# An antibody Fv on the helices and loops of a CdiI immunity protein

The surface this binder covers is a patch of helices and neighbouring loops on a CdiI immunity protein domain-containing protein from Enterobacterales. Isoleucines and aromatic side chains lie exposed there among aspartates and glutamates.

Target sequence: MDKNIEKPCELDNLVIIYFGQDCDIFDENCDFDNLLNEYLNTSSAFSLRMLLANLSELNGQSDRYEVLLGRYNGEFAPERWGLTAQEWLDIVNQRLIDYMHEKGYSTELSHF

Starting Fv: VH: QVQLQQSGPRLVRPSQTLSLTCAISGDSVSNRRASWSWIRQSPSRGLEWLGRTYLGKKRTDDYAVSVKSRITVNPDTSRNQFTLQLNSVTPEDTALYYCARILYTPGRGIGPFDYWGQGTLVTVSS VL: QSALTQPASVSGSPGQSITISCTGTSSDIGGYDFISWYQQHPDKAPKVLLYEVSKRPSGVSSRFSGSKSGNTASLTISGLQAEDQADYHCSSYAGGRTWVFGGGTKLTVL

Folding the sequences together gives this model.
């Protein structure tokens, strides 16, 4: 695939801000569920659709875990939460979809 | 309204320690949504980020590689200020020094340096 | 040397548009959208013009706009006015809670 890949700008916000070295900004103990809930509960429907688009594009790549880990250059360490990159990505993706459905937000990306 | 007020000597001799203070009003150095940086400006290098301190649950400090062996940024919660210490200065450390804040807000990225001190011109010479 | 490359100077006439470039690497400009622009008048501290590539703080004129492509960010000033004569600096997050700046661009309004 030689098309320009959309910048994962919303994924950057989630990973670097909420799951990075300063995660205690949003939860004193950097608890996975509390961090993810804080992100979801404070993000607009537009931001969440952007994240869904970022994850969809990433999940379409055969080297997606290498891309995820390499992009953040050690700032992202899912083992901190006892997770592999695969587990982290799968949990986040599923939680995002479930949250958007619960809120009545569209998860359709065909016109995004 | 957030204001950053700088103080410290303007002349420092080579091999000595440069020390500057940044007093904060309208915010707290222990604000968990903010970090506190020192930045300097010289004609040859332009603006140069030097380091920051962040008072989360634990104190976290990060420094530019170019000065990492010589720099300390210290928060002082009792005086609501933070300081720069730069050891073993040379004439190449002559610059206009600024303190600055980054505010983290939910749903936004890592923000700009939104408030800056007035600047302190420090000359290093014998 | 600055980590980000900006032209040393640019000039324009009142009413024209000008663009200032800021070129970095895949580890900063190309890697994240945490890019800011600052305006600095003589003897003053820098002031935020743009953040996150193109967002304007309250009170910043819509004449200032930003974009990025690959490893190059751009600041565009439309409708140049005399008070736009200043130095302009770009900055980028560079990973590991570090930041880098450009060398600055002196804008002269003729």
């Amino acid at each position: 695939m030689d098309k320009n890949i959309e910048k994962p700008c919303e994924l950057d916000n989630l990973v670097i801000i909420y799951f990075g070295q300063d995660c205690d900004i949003f939860d004193e103990n950097c608890d996975f569920d509390n961090l993810l809930n804080e992100y979801l509960n404070t993000s607009s429907a537009f931001s969440l659709r952007m994240l869904l688009a970022n994850l969809s594009e990433l999940n379409g790549q055969s080297d997606r875990y290498e891309v995820l880990l390499g992009r953040y250059n050690g700032e992202f360490a899912p083992e901190r939460w006892g997770l592999t990159a695969q587990e982290w990505l799968d949990i986040v993706n599923q939680r995002l979809i479930d949250y958007m459905h619960e809120k009545g937000y569209s998860t359709e990306l065909s016109h995004f | 309204q957030v204001q950053l007020q700088q103080s410290g000597p303007r002349l420092v001799r080579p091999s000595q320690t440069l020390s500057l203070t940044c007093a904060i009003s309208g915010d707290s150095v222990s604000n968990r949504r903010a970090s506190w940086s020192w930045i300097r400006q010289s004609p040859s290098r332009g603006l140069e980020w030097l380091g920051r301190t962040y008072l989360g649950k634990k104190r976290t400090d990060d420094y530019a590689v170019s000065v990492k062996s010589r720099i300390t940024v210290n928060p002082d919660t009792s005086r609501n200020q933070f300081t720069l210490q730069l050891n073993s200065v040379t004439p190449e450390d002559t610059a206009l020094y600024y303190c600055a804040r980054i505010l983290y807000t939910p749903g936004r990225g890592i923000g700009p340096f939104d408030y800056w001190g007035q600047g302190t011109l420090v000359t290093v010479s014998s | 040397q600055s980590a980000l490359t900006q032209p040393a100077s640019v000039s324009g006439s009142p009413g024209q548009s000008i663009t200032i470039s800021c070129t970095g690497t895949s580890s900063d400009i190309g890697g994240y959208d945490f890019i800011s622009w600052y305006q600095q008048h003589p003897d003053k501290a820098p002031k935020v013009l743009l953040y996150e590539v193109s967002k304007r703080p309250s009170g910043v004129s819509s004449r200032f706009s930003g974009s990025k492509s690959g490893n190059t960010a751009s600041l565009t000033i439309s409708g140049l006015q005399a008070e736009d004569q200043a130095d302009y600096h770009c900055s980028s997050y560079a990973g590991g809670r570090t930041w880098v700046f450009g060398g600055g661009t002196k804008l002269t309004v003729l």

Everything said here about structures and binding comes from computational prediction, with nothing measured. Binder residues are marked HC for the heavy chain or LC for the light chain, and unmarked residues belong to the target. Numbering runs sequentially along each chain and follows no antibody scheme. Each mutant is made from the best design so far and compared with it.

## The loops facing N13, I16 and E28

The first mutant changes R to E at HC position 108, and predicted binding is preserved. The arginine in CDR-H3 only grazes N13 and I17, and the glutamate only grazes N13, which probably explains why a charge reversal is tolerated. Other contacts shift in both directions: HC R33 gains a salt bridge to E38, for instance, while HC D62 loses its hydrogen bond to Q21. We stay with the starting design.

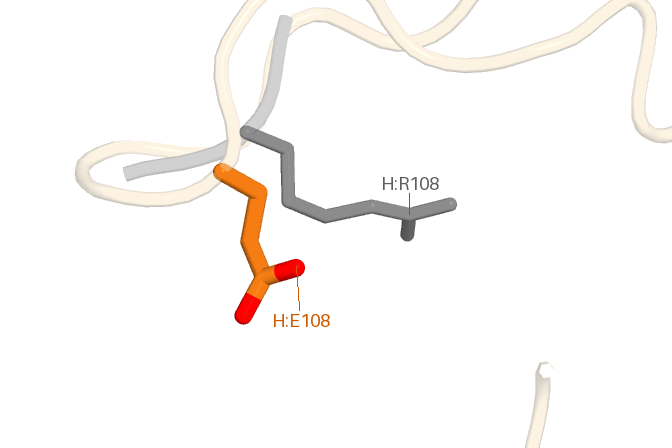
R to E at HC position 108, with the old side chain gray and the new one orange; target residues, blue in the close-ups, are too distant to appear here. Dashes in these pictures mark polar contacts in a single prediction; the description keeps to bonds found in a majority of the models.

With R to K at HC position 32, predicted affinity holds. The arginine in CDR-H1 hydrogen-bonds to the D24 backbone and forms a salt bridge with E28, whereas the lysine merely brushes I25. Those polar contacts seem to be worth little, perhaps because water competes for them. The substitution is not kept.

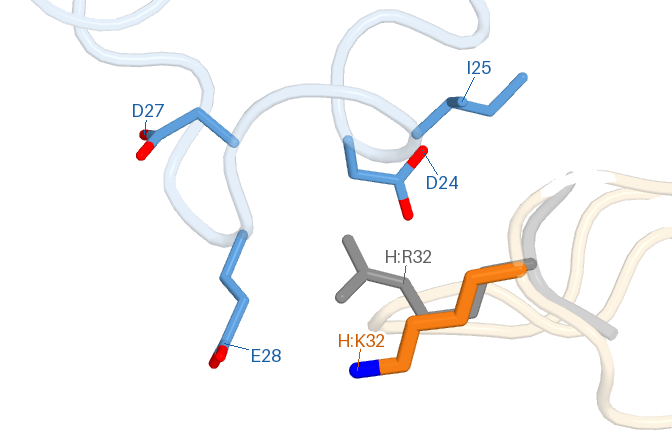
R to K at HC position 32, beside D24, I25, D27 and E28.

If the binder takes R to P at HC position 32 together with Y to H at LC position 32, the complex is expected to form far less readily. The Fv can no longer be placed reliably, so there are no new contacts to read. Proline could distort CDR-H1, and the smaller, more polar histidine could weaken the packing of LC Y32 against I16. We cannot separate the two effects, and both substitutions are dropped.

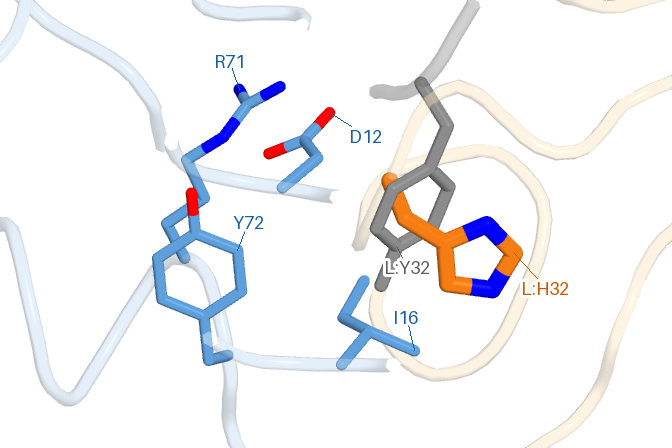
Y to H at LC position 32, with D12, I16, R71 and Y72.

## CDR-L3, CDR-H3 and the region around D22

Pairing R to E at HC position 108 with R to Y at LC position 97 improves predicted binding. HC E108 remains at the margin, just reaching I17. The old LC R97 hydrogen-bonds to the I16 backbone, lies against Q21 and D22, and forms a salt bridge with D22. Tyrosine gives up D22, still rests on Q21, and hydrogen-bonds to the backbones of both I16 and Q21.

Since the HC substitution is neutral alone, the tyrosine probably supplies the gain. A rigid ring presenting a hydroxyl to the main chain may suit this spot better than a flexible cation. This becomes the best design so far, with both substitutions carried forward.

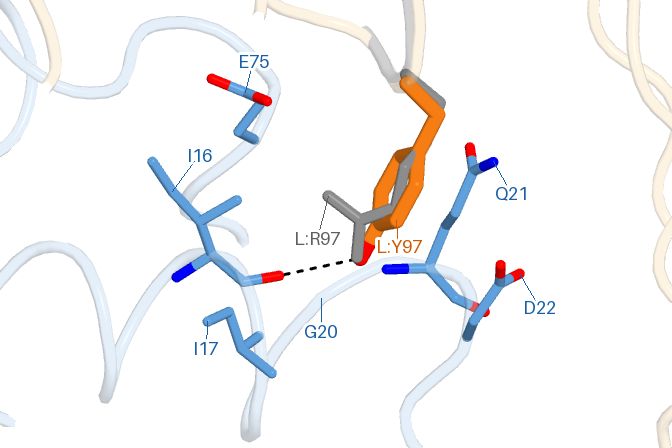
R to Y at LC position 97, among I16, I17, G20, Q21, D22 and E75.

For I to W at HC position 110, the computed verdict is a large loss. The isoleucine sits against I17, and with tryptophan no dependable bound arrangement emerges. My reading is that the indole is too bulky for the space, so isoleucine stays.

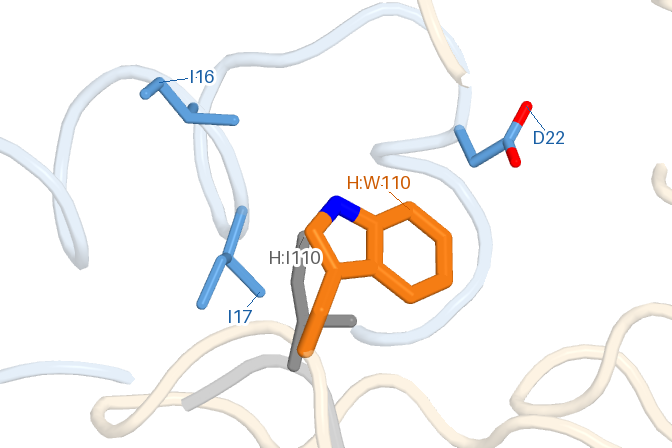
I to W at HC position 110, with the mutant laid onto the earlier design's pose near I16, I17 and D22.

The next mutant changes P to V at HC position 106, and predicted binding is diminished. Proline rests on F26, while valine touches both F26 and T42, so the contacts do not explain the loss. Proline may help by restraining the CDR-H3 backbone, and it is retained.

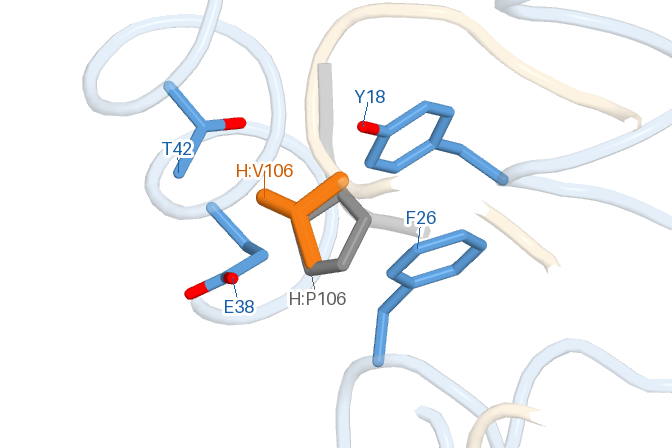
P to V at HC position 106, with Y18, F26, E38 and T42.

As a result of E to L at LC position 52 and Y to K at LC position 97, predicted affinity decreases. LC E52 has only a glancing contact with N13, and leucine finds no consistent partner. LC K97 keeps the bond to the I16 backbone and the packing against Q21, and its own backbone bonds to E75, but the bond to the Q21 backbone is gone. Losing the tyrosine is a plausible cause, although the leucine may contribute. Neither substitution is kept.

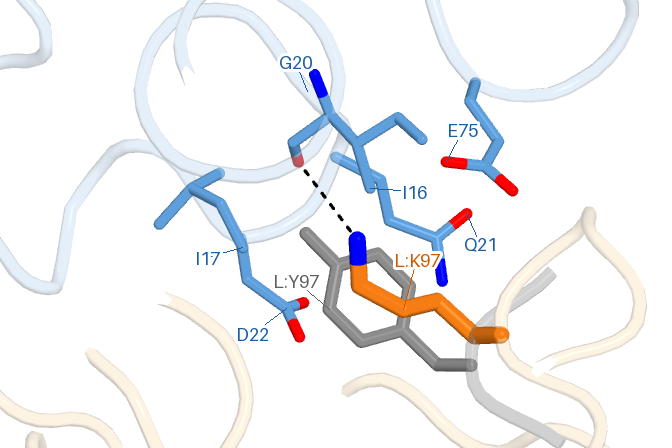
Y to K at LC position 97, near I16, Q21, D22 and E75.

If the binder undergoes Y to R at HC position 104, the complex is predicted to form far less readily. The tyrosine lies against I25, and the arginine mutant has no trustworthy placement. Acidic as the target is, this position appears to need a ring covering a nonpolar side chain more than it needs a positive charge. Tyrosine stays.

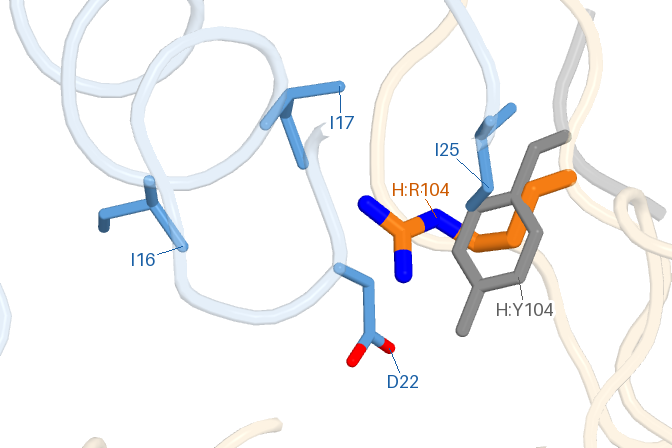
Y to R at HC position 104, with I16, I17, D22 and I25.

Combining R to H at HC position 52 with E to L at HC position 108 greatly reduces predicted binding, and the docking becomes uncertain. HC R52 forms a salt bridge with D22 that a shorter, mostly neutral histidine is unlikely to reproduce. I suspect that loss, because HC position 108 hardly meets the target and accepts either charge, but leucine there is not tested alone. Both are discarded.

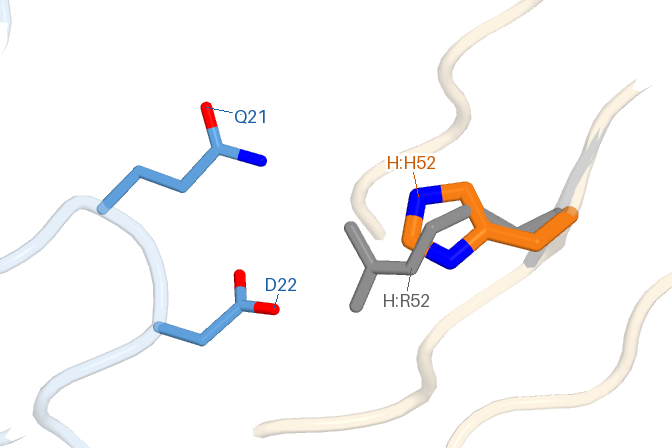
R to H at HC position 52, with the mutant laid onto the earlier design's pose beside Q21 and D22.

## CDR-L1 against R71, D12 and N13

For G to K at LC position 31, the computed verdict is a large gain. In the best design so far, the glycine only skims K7, D12 and R71. Lysine packs against R71 and makes hydrogen bonds with it, involving both its own backbone and that of the arginine. Both side chains are positive, so the benefit presumably comes from packing and main-chain bonding, perhaps helped by the target's overall negative charge. LC K31 is carried forward.

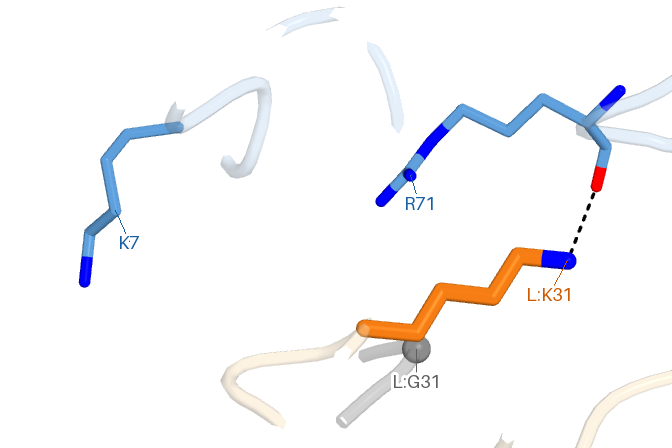
G to K at LC position 31, with K7 and R71.

The next mutant changes F to Y at LC position 34, and predicted binding is enhanced. Phenylalanine already lies against D12 and N13. Tyrosine keeps that packing and adds hydrogen bonds to both backbones and to the N13 side chain, while elsewhere HC T60 settles against Q21. The hydroxyl seems to find polar partners at no cost to the fit of the ring. LC Y34 joins the best design so far.

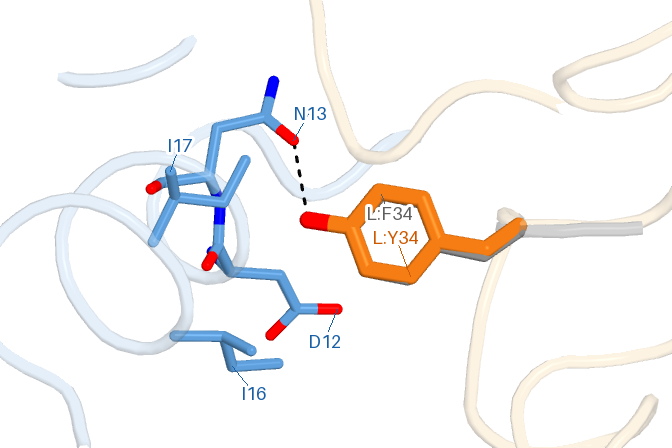
F to Y at LC position 34, beside D12, N13, I16 and I17.

## Around Q21 to F26 and R71 to E75

With K to H at HC position 57, predicted affinity holds. Either residue hydrogen-bonds to D24 through its own backbone, which would explain why the exchange of side chains matters so little. The lysine stays.

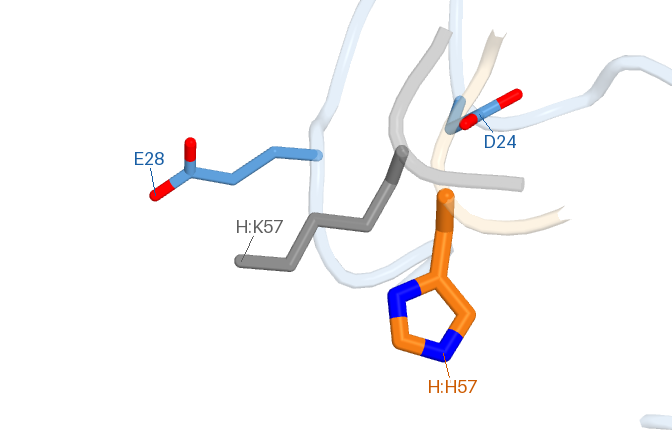
K to H at HC position 57, with D24 and E28.

If the binder takes R to M at HC position 33 and K to E at LC position 31, the complex is expected to form far less readily. The Fv also sits differently on the target. Methionine keeps the packing against I25 and F26 but loses the arginine's hydrogen bond to the I25 backbone. LC E31 loses the hold on R71 and only grazes F112. Both substitutions make the binder more negative against an acidic target, so either could be responsible, and neither is kept.

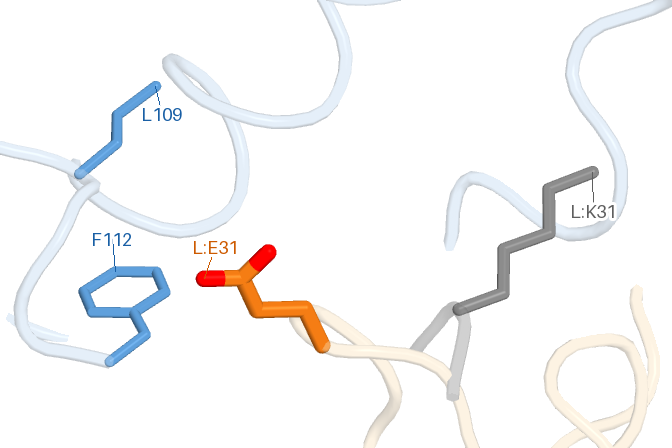
K to E at LC position 31, with the old binder laid onto the new pose near L109 and F112.

Combining I to P at HC position 110 with Y to R at LC position 97 reduces predicted binding. Proline touches I16 as well as I17. Arginine forms salt bridges with D22 and E75, but lacks the tyrosine's bond to the Q21 backbone and its packing against I16 and E75. HC T60 also loses its contacts with Q21 and D22. The result fits a preference for tyrosine at LC position 97, though proline could be straining CDR-H3. Both are left behind.

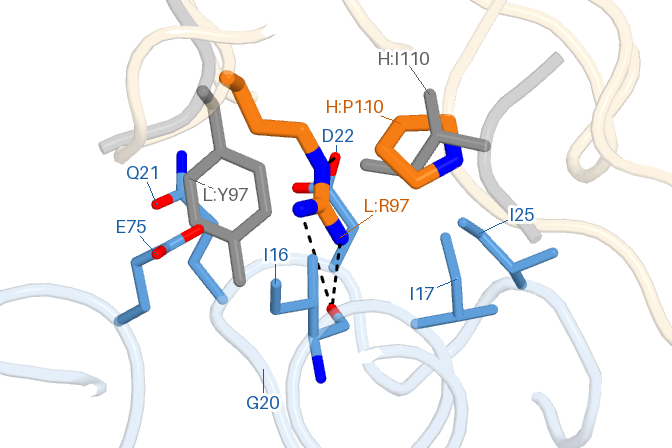
Y to R at LC position 97 and I to P at HC position 110, with I16, I17, Q21, D22, I25 and E75.

For G to N at LC position 96, the computed verdict is neutral. The bond from the binder's backbone to E75 survives, and asparagine adds packing against G74, while HC T60 loses its packing against Q21. These small changes may cancel, and glycine is retained.

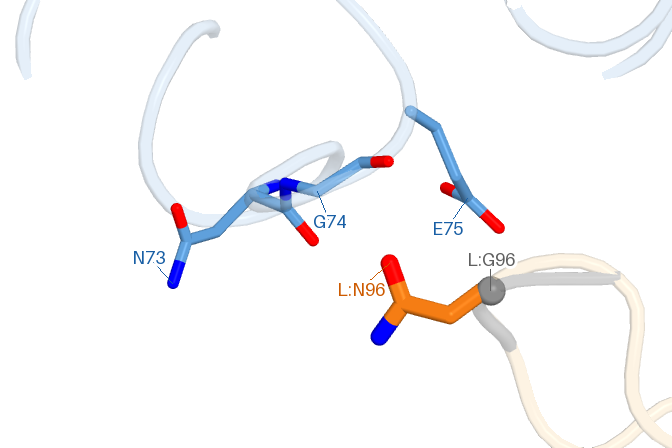
G to N at LC position 96, beside N73, G74 and E75.

## The whole interface

The best design overall carries R to E at HC position 108, G to K at LC position 31, F to Y at LC position 34 and R to Y at LC position 97. It is predicted to bind far better than the start, and its interface is modelled with confidence.

Final Fv: VH: QVQLQQSGPRLVRPSQTLSLTCAISGDSVSNRRASWSWIRQSPSRGLEWLGRTYLGKKRTDDYAVSVKSRITVNPDTSRNQFTLQLNSVTPEDTALYYCARILYTPGEGIGPFDYWGQGTLVTVSS VL: QSALTQPASVSGSPGQSITISCTGTSSDIGKYDYISWYQQHPDKAPKVLLYEVSKRPSGVSSRFSGSKSGNTASLTISGLQAEDQADYHCSSYAGGYTWVFGGGTKLTVL

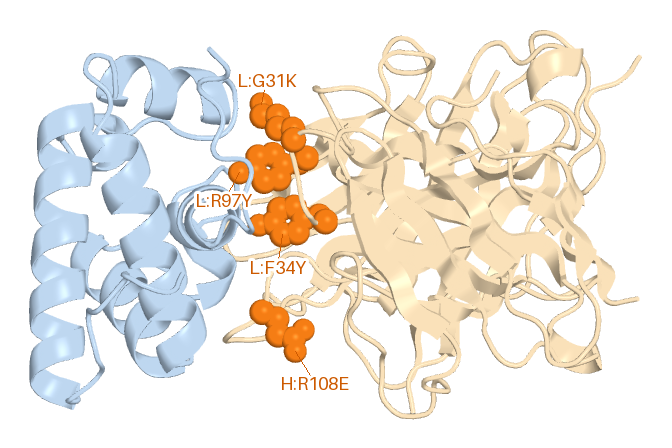
The whole final complex, with the target pale blue, the binder pale orange and the side chains that differ from the start as orange spheres.

The predictions favor a close, largely nonpolar fit over I16, I17, I25 and F26. That means an aromatic ring at HC position 104, proline at HC position 106 and a modest aliphatic side chain at HC position 110, with LC Y32 and LC Y93 covering I16. Alongside these, they favor residues that both pack and hydrogen-bond to the target's backbone: lysine at LC position 31 against R71, tyrosine at LC position 34 against D12 and N13, and tyrosine at LC position 97 against I16 and Q21. HC R33 and HC R52 look worth keeping, although that evidence comes only from paired substitutions.

There is some latitude at HC positions 32, 57 and 108 and at LC position 96, which accept lysine, histidine, glutamate and asparagine respectively. The predictions argue against a bulky ring at HC position 110, a charge in place of HC Y104, and trading the packed tyrosine at LC position 97 for salt bridges simply because the target is acidic.